Substitutions in an antibody Fv against a phage protein

The surface that this antibody Fv covered on its target, a phage protein, was mostly beta strand, with adjoining loops and a short stretch of helix. It offered a mix of hydrophobic side chains, acidic groups and accessible backbone. All structures and effects on binding described here came from computation, and none was measured.

Target sequence: MRDKRIHSELLYDIIGKHIQEEENITPYIEAIYVDMMNIIVVEYTFYNENGTRMLGQYPIGEVI

Starting Fv: VH: QVQLQESGAGLVKPSETLSLTCGVAGGSSTRAYRSWIRQPPGKGLEWIGEIVGDEITIYNPSLKSRVTISVDTSKSQFSLKLSSVTAADTAVYYCARRGLVSHSEDDGTYWGQGTLVTVSS VL: DIQMTQSPSILSASVGDRVTITCRASQSVSSFLAWYQQKPGKAPTLVIYDATNLASGVPSRFSGTESGTEFTLTISSLQPDDFATYYCQQLYNYPRTFGQGTKLEIK

Structure prediction before any mutation:
């Protein structure tokens, strides 16, 4: 179970494009959530050239 | 091919501050989790804390008031300070790096060789 | 804190055996789980990342599985180089936590 989730198609699109540009992958944003220590985290997946499902975690800030 | 090397004093007196530096060679110098982990002799691994992308420091609550992790980006180094040490802080200390994005070339945690720090009078 | 519970603590096996080591998380870690191998006097090295993916340079006899909060590391045909202590670590929530370790010994 994730702590608190943030769902926004606009944020998903912006963050997805950022990850795509930075890492040269095509990400699928699974979640944006706030963990138990108030870190804002983006969880995503992508598939490599061998079809292996890869995970990414992208901390973007902190709730104060 | 990321390579990490711990350095610092191997003997620290009780109540003083343990201080270690990790040099990072190879790989990207940006967008990473840079971590400290320790292992008391004959025991398991304990995560001390990390700095994420040079901005966010997160510490294990069990050590929170005694730990500082910092970065020197100009030297590709990050450091650990652990204050007010006791014999319970005797351990092998490892630095580690994991990329913020998990992919084939930066897909996991690279560890330094470790350095033993003994807390003794 | 997310607790990681490994079993067994000690596993005795012979070369050629199939062995399985289990790690159970106290809550979901969304596949953010790593397996490490550690030999005496050495640093841990990565075996499996993201619960199921084989790290670069690791023999294909190693594999990982995930079912809910239960994770396994399997060695399909044990080799002499595989006798070591194995740790799982969750990388989903803070603080990051390790299992207690499983020592894999020669029988």
């Amino acid at each position: 179970m994730r702590d608190k989730r943030i769902h926004s198609e606009l944020l998903y699109d912006i963050i997805g494009k950022h990850i795509q540009e930075e890492e040269n992958i095509t990400p699928y944003i699974e979640a944006i959530y706030v963990d138990m220590m108030n870190i804002i985290v983006v969880e995503y997946t992508f598939y490599n050239e061998n079809g292996t499902r890869m995970l990414g975690q992208y901390p973007i800030g902190e709730v104060i | 091919q990321v390579q990490l090397q711990e350095s610092g004093a191997g003997l620290v007196k009780p109540s003083e501050t343990l201080s270690l530096t990790c040099g990072v060679a190879g790989g990207s110098s940006t967008r990473a989790y840079r971590s400290w982990i320790r292992q008391p002799p004959g025991k398991g691994l304990e995560w001390i804390g990390e700095i994420v992308g040079d901005e966010i420091t997160i510490y294990n609550p069990s050590l929170k008031s005694r730990v500082t992790i910092s970065v020197d980006t100009s030297k590709s180094q990050f450091s650990l300070k652990l204050s007010s040490v006791t014999a319970a802080d005797t351990a092998v200390y490892y630095c580690a790096r994991r990329g913020l994005v998990s992919h084939s070339e930066d897909d996991g945690t690279y560890w330094g060789q470790g350095t033993l720090v003994t807390v003794s009078s | 804190d997310i607790q990681m519970t490994q079993s067994p603590s000690i596993l005795s096996a012979s070369v050629g055996d199939r062995v399985t080591i289990t790690c159970r998380a106290s809550q979901s870690v969304s596949s953010f789980l790593a397996w490490y191998q550690q030999k005496p006097g050495k640093a841990p090295t990565l075996v499996i990342y993201d619960a199921t993916n084989l790290a670069s340079g690791v023999p294909s006899r190693f594999s990982g599985t995930e079912s809910g909060t239960e994770f396994t590391l399997t060695i399909s045909s044990l080799q002499p180089d595989d006798f070591a202590t194995y740790y799982c670590q969750q990388l989903y929530n803070y603080p990051r936590t390790f299992g207690q370790g499983t020592k894999l010994e020669i029988k």

Numbering runs sequentially along each chain and follows no antibody scheme. Binder residues are marked heavy or light. Each candidate was built on and compared with the parent sequence, meaning the best design up to that point.

The first candidate was light S30R, in CDR-L1, where the serine had hydrogen bonded to target E43. Predicted affinity increased, and the substitution was carried forward. The arginine lay against E43 and formed a salt bridge with it. That charge pairing probably outweighed the cost of sitting near the positive charge of target R5.

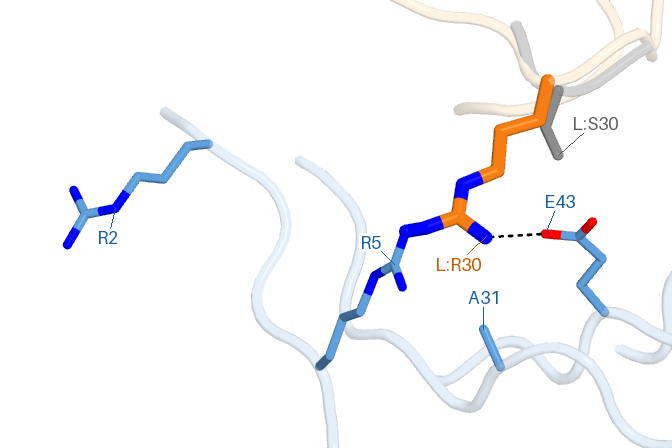
Light S30R is shown with the old side chain in gray, the new one in orange, and target R2, R5, A31 and E43 in blue. Dashes in these pictures mark polar contacts in a single prediction; the text goes by what most predictions agree on, which may be fewer bonds.

Light Y94T replaced a CDR-L3 tyrosine that rested against target D35, M37, I39 and P59 and hydrogen bonded to D35 through its backbone. The modelled interface was about as good as before, and the tyrosine stayed. Threonine packed only against M37 but also hydrogen bonded to D35, which may have made up for the smaller footprint.

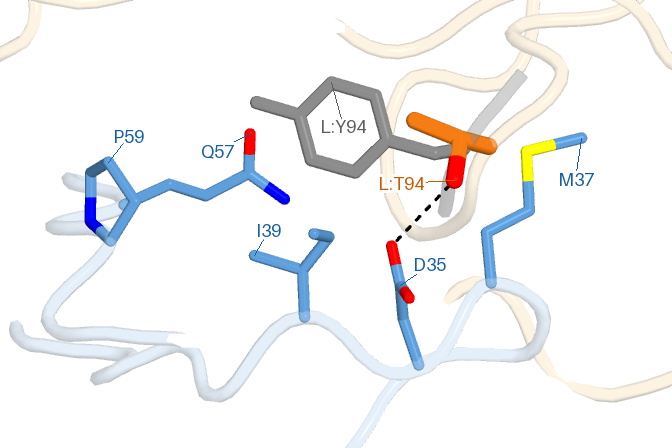
Light Y94T is shown with target D35, M37, I39, Q57 and P59.

Heavy G53H put a side chain on a CDR-H2 glycine that had no consistent contact with the target. The modelled interaction got stronger, making this the new parent sequence. The histidine settled against target Y58, so the likely benefit was a ring covering aromatic surface that glycine could not reach.

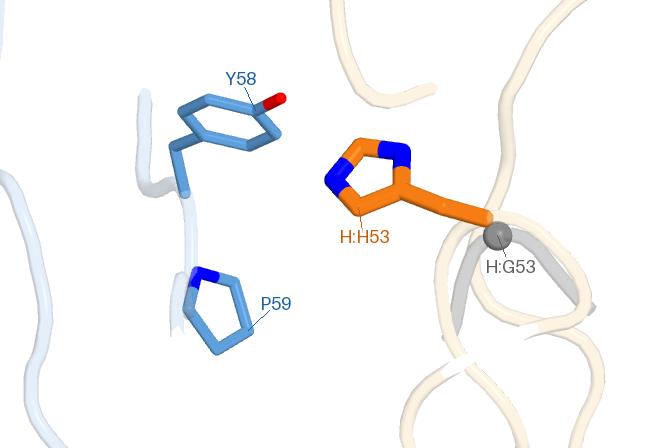
Heavy G53H appears beside target Y58 and P59.

Next came light P95Y, at a CDR-L3 proline that leaned on target M37. The modelled interface deteriorated sharply, and the candidate was dropped. The tyrosine found no lasting partner, light Y92 lost its backbone hydrogen bond to target Y33, and light N93 came off target D35. Proline restricts the backbone, and here it probably held its neighbours in position.

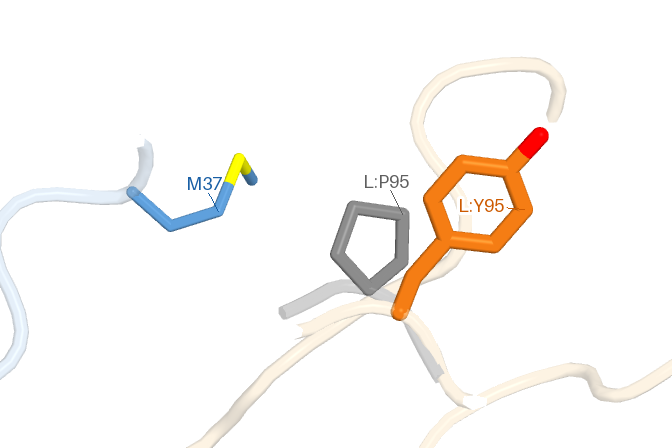
Light P95Y is shown with target M37.

Heavy S104Y changed a CDR-H3 serine that made no regular target contact in this parent sequence. Predicted affinity was essentially unchanged, so the serine remained. Despite its size, the tyrosine did not engage the target either.

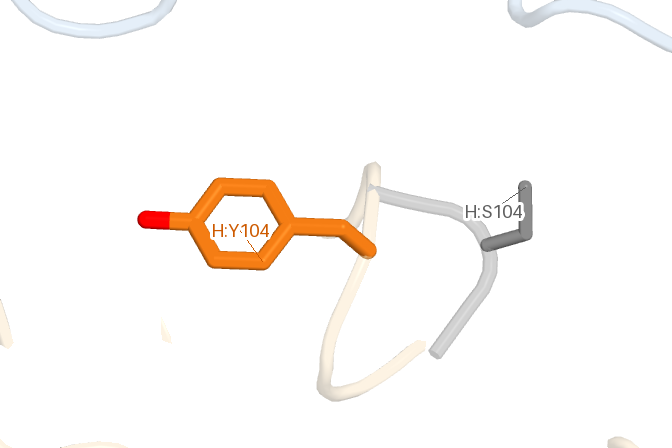
Heavy S104Y is shown with the old binder overlaid on the new pose and no target residue near enough to draw.

In light L91Q, the original CDR-L3 leucine had used its backbone to hydrogen bond to target Q57. The modelled interaction held steady, and the substitution was not kept. Glutamine made the same bond, as might be expected for a contact that does not use the side chain.

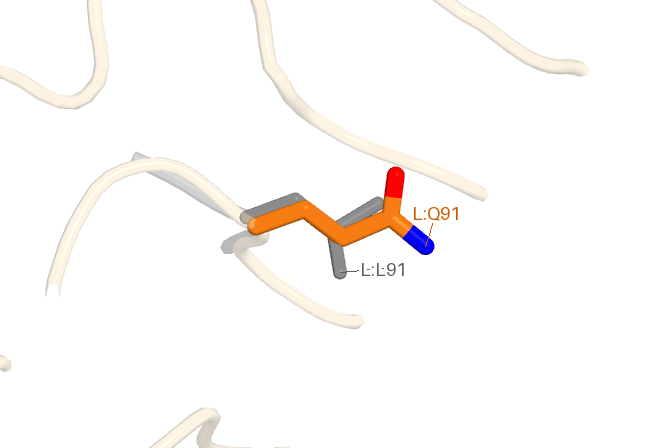
Light L91Q is shown alone, with no target residue close enough to draw.

Heavy Y33F/I56L combined two substitutions. The CDR-H1 tyrosine had hydrogen bonded to the backbone of target Q57 and touched target P59, while the CDR-H2 isoleucine lay on target I60. The modelled interface improved, and both entered the parent sequence. Heavy F33 packed against Q57 and P59, and heavy L56 against P59. Elsewhere, heavy H53 gained a hydrogen bond to the P59 backbone and heavy L100 met target Y58. A closer hydrophobic fit around P59 may have repaid the lost hydroxyl bond, but neither substitution was tried alone, so the credit belongs to the pair.

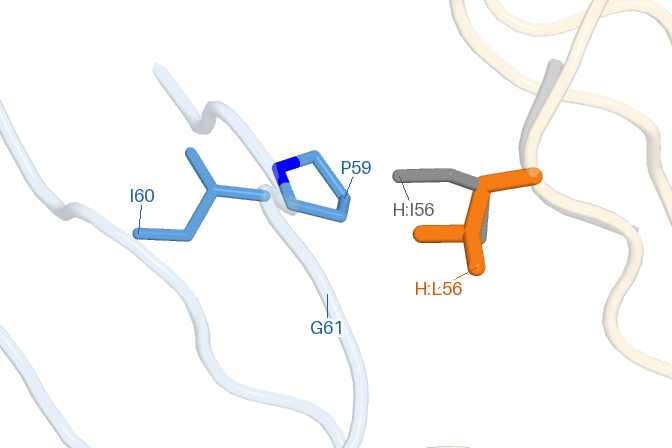
Heavy I56L is shown with target P59, I60 and G61.

Light Y94L returned to the CDR-L3 tyrosine, which now covered target M37 and I39 and still made its backbone hydrogen bond to target D35. Predicted affinity decreased by a large margin, and the tyrosine was retained. Leucine kept both hydrophobic contacts but lost the D35 bond, and light R96 lost its bond to target Q57. Since tyrosine and threonine both bonded to D35, that polar contact may matter more than bulk, although threonine was tried in an earlier parent sequence.

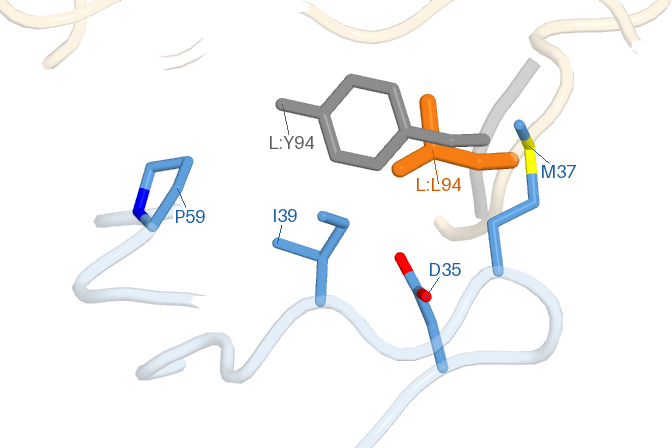
Light Y94L appears with target D35, M37, I39 and P59.

Heavy I58L/H103K altered a CDR-H2 isoleucine lying on target I39 and a CDR-H3 histidine hydrogen bonded to the backbone of target E23. There was no appreciable change in the modelled interface, and neither was adopted. Leucine preserved the I39 contact, while lysine gave up the hydrogen bond and only grazed target E49. Both changes may have been harmless, though opposing effects could also have cancelled.

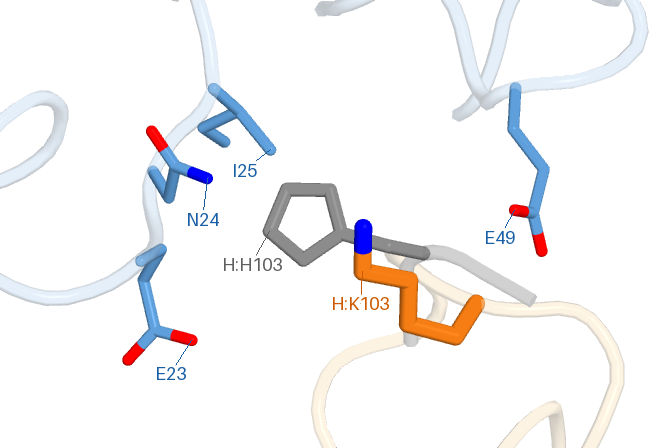
Heavy H103K is shown with target E23, N24, I25 and E49.

Heavy L100I moved the branch point of a CDR-H3 side chain that sat against target Y58. Predicted affinity stayed level, leaving leucine in place. Isoleucine also touched Y58, and its backbone hydrogen bonded to target Y44 without evident benefit. Either aliphatic shape seemed adequate.

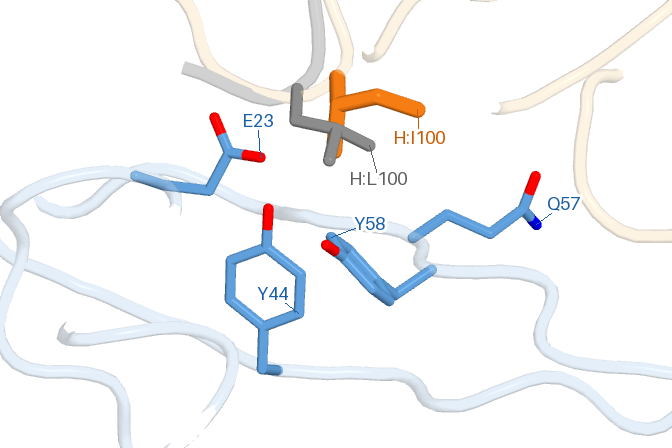
Heavy L100I is shown among target E23, Y44, Q57 and Y58.

Heavy E105A removed a negative charge from a CDR-H3 position with no persistent target contact. The modelled interaction was neither stronger nor weaker, and the parent sequence stood. Alanine likewise stayed clear of the target, suggesting that the charge had contributed little.

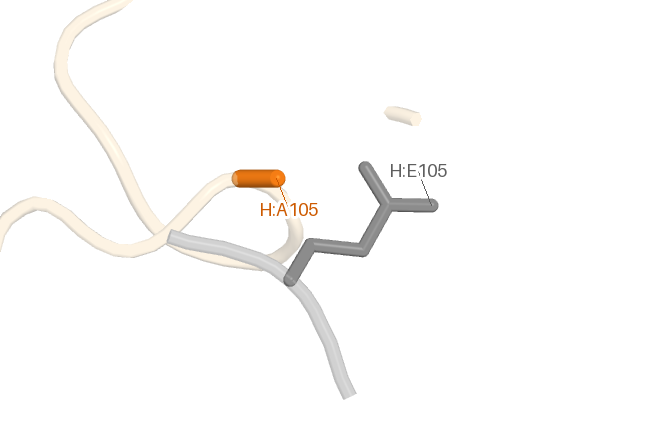
Heavy E105A is shown with the old binder overlaid on the new pose and no target residue within drawing range.

Heavy H103Y again replaced the histidine bonded to the backbone of target E23, this time on its own. Predicted affinity came out about the same, so the histidine was kept. Tyrosine lay against target I25 and F46, apparently trading a hydrogen bond for packing of similar value.

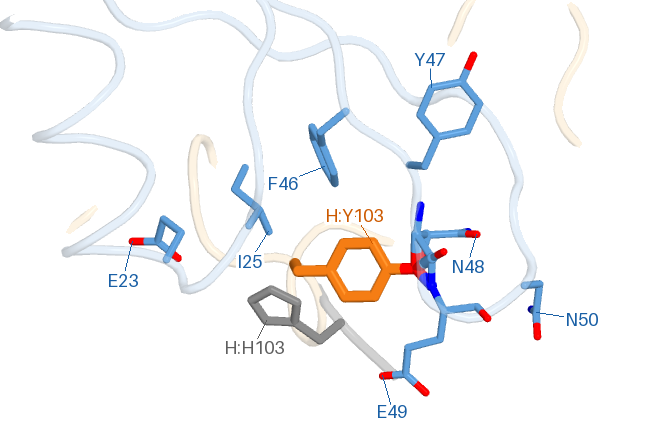
Heavy H103Y appears with target residues including E23, I25, F46 and E49.

Light R30W exchanged the arginine that paired with target E43, close to target R5, for a large neutral aromatic. The modelled interaction got weaker, and arginine stayed. Tryptophan packed against target E30 and E43 but could not form a salt bridge. Together with the serine comparison, this suggested that the site rewarded complementary charge more than size.

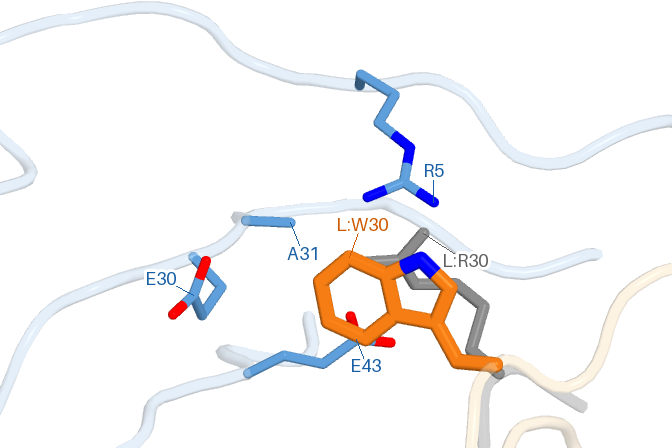
Light R30W is shown with target R5, E30, A31 and E43.

Heavy V52A shortened a CDR-H2 valine that rested on target P59. The modelled interface was much the same, and the substitution was not carried forward. Alanine only brushed P59, and heavy H53 lost its hydrogen bond to that residue's backbone. The contacts did not explain why these losses cost so little.

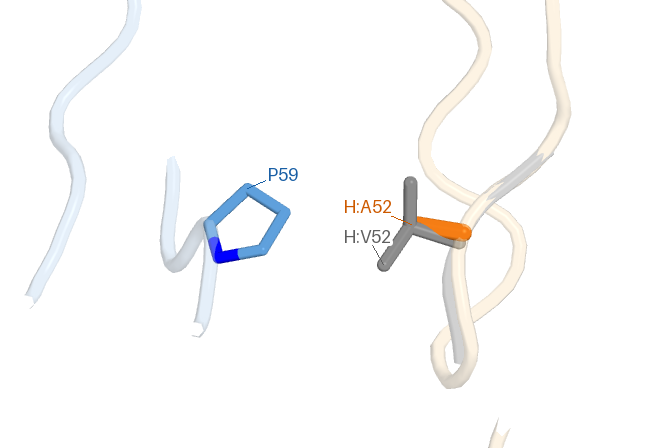
Heavy V52A is shown beside target P59.

Light P95R revisited the CDR-L3 proline, which in this parent sequence made only glancing contact with target M37. Predicted affinity decreased steeply, and the proline remained. Arginine made no stable contact, light Y92 lost both its packing and its backbone hydrogen bond with target Y33, and heavy F33 came away from target Q57. Two very different replacements had now disturbed light Y92, supporting the idea that the proline's main job was to shape the loop.

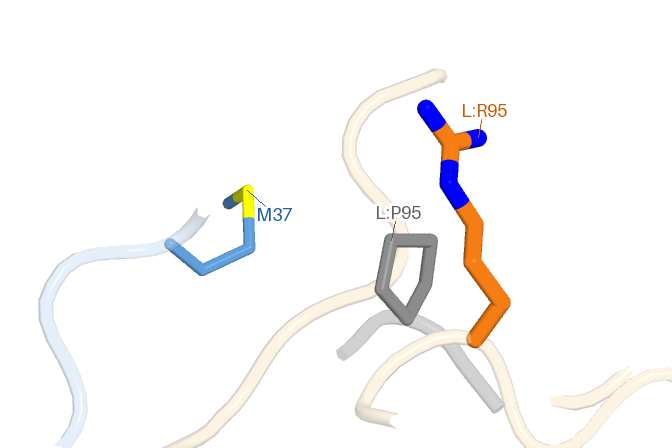
Light P95R appears with target M37.

Heavy G99P placed proline at a CDR-H3 glycine that had no sustained contact with the target. The modelled interface improved, and this became the parent sequence. The proline made no steady contact either, while light P95 gained packing on target M37 and heavy R31 lost packing on target E22. Those shifts offered no clear explanation. One possibility is that the stiffer backbone favored a loop shape suited to the target.

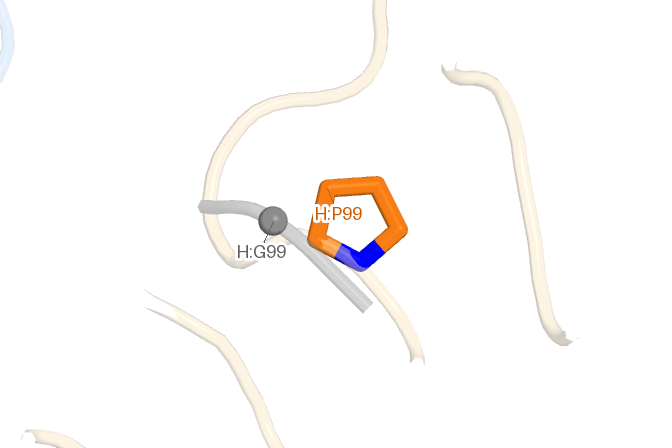
Heavy G99P is shown with no target residue near enough to include.

Light R96Q replaced a CDR-L3 arginine that hydrogen bonded to target Q57. Predicted affinity hardly moved, and arginine was retained. Glutamine did not keep the contact, a loss perhaps tolerated because several other binder residues also engaged Q57.

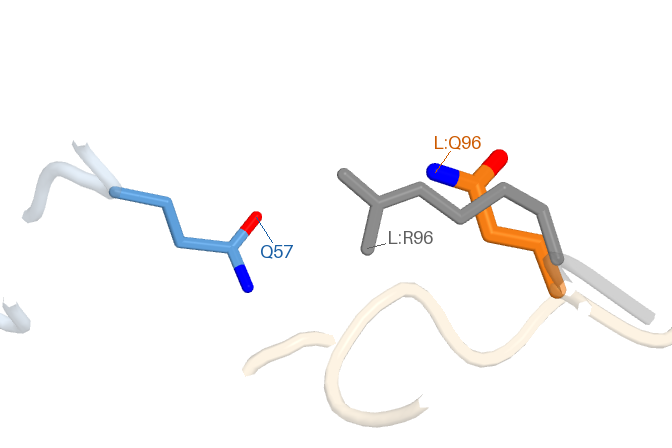
Light R96Q is shown with target Q57.

The best design overall carried heavy Y33F/G53H/I56L/G99P and light S30R. Its predicted affinity was far higher than that of the starting Fv, and its interface was modelled with confidence.

Final Fv: VH: QVQLQESGAGLVKPSETLSLTCGVAGGSSTRAFRSWIRQPPGKGLEWIGEIVHDELTIYNPSLKSRVTISVDTSKSQFSLKLSSVTAADTAVYYCARRPLVSHSEDDGTYWGQGTLVTVSS VL: DIQMTQSPSILSASVGDRVTITCRASQSVRSFLAWYQQKPGKAPTLVIYDATNLASGVPSRFSGTESGTEFTLTISSLQPDDFATYYCQQLYNYPRTFGQGTKLEIK

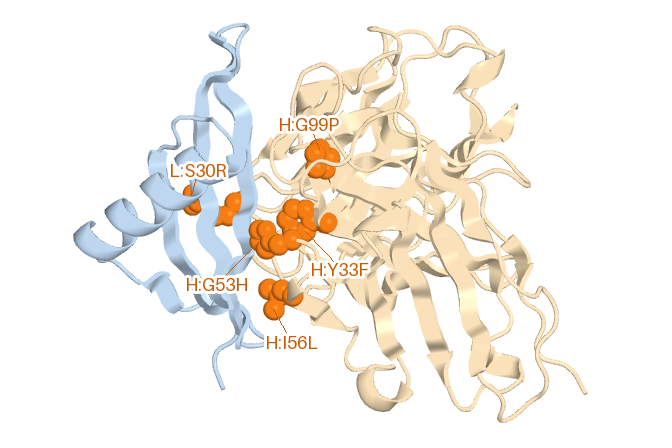
The whole final complex is shown with the target in pale blue, the binder in pale orange, and side chains that differ from the start as orange spheres.

Taken together, the predictions favored a binder that covered the target strand from M54 to G61 with aromatic and aliphatic side chains. Light F32 and Y49 lay along its first half, and heavy F33, V52, H53, L56 and L100 surrounded the second. A histidine reaching target Y58 was preferred over glycine at heavy 53, and phenylalanine with leucine was favored as a pair at heavy 33 and 56. Target glutamates were met by arginines, with light R30 on E43 and heavy R31 on E22 and E23, though only light 30 was varied.

The predictions also favored proline at light 95 and heavy 99, probably for loop shape, and a residue at light 94 that touched target M37 while keeping a hydrogen bond to target D35. They argued against tyrosine or arginine at light 95, leucine at light 94, and trading the charge at light 30 for aromatic bulk. The substitutions tried at heavy 52, 58, 100, 103, 104 and 105 and at light 91 and 96 were tolerated but brought no predicted gain.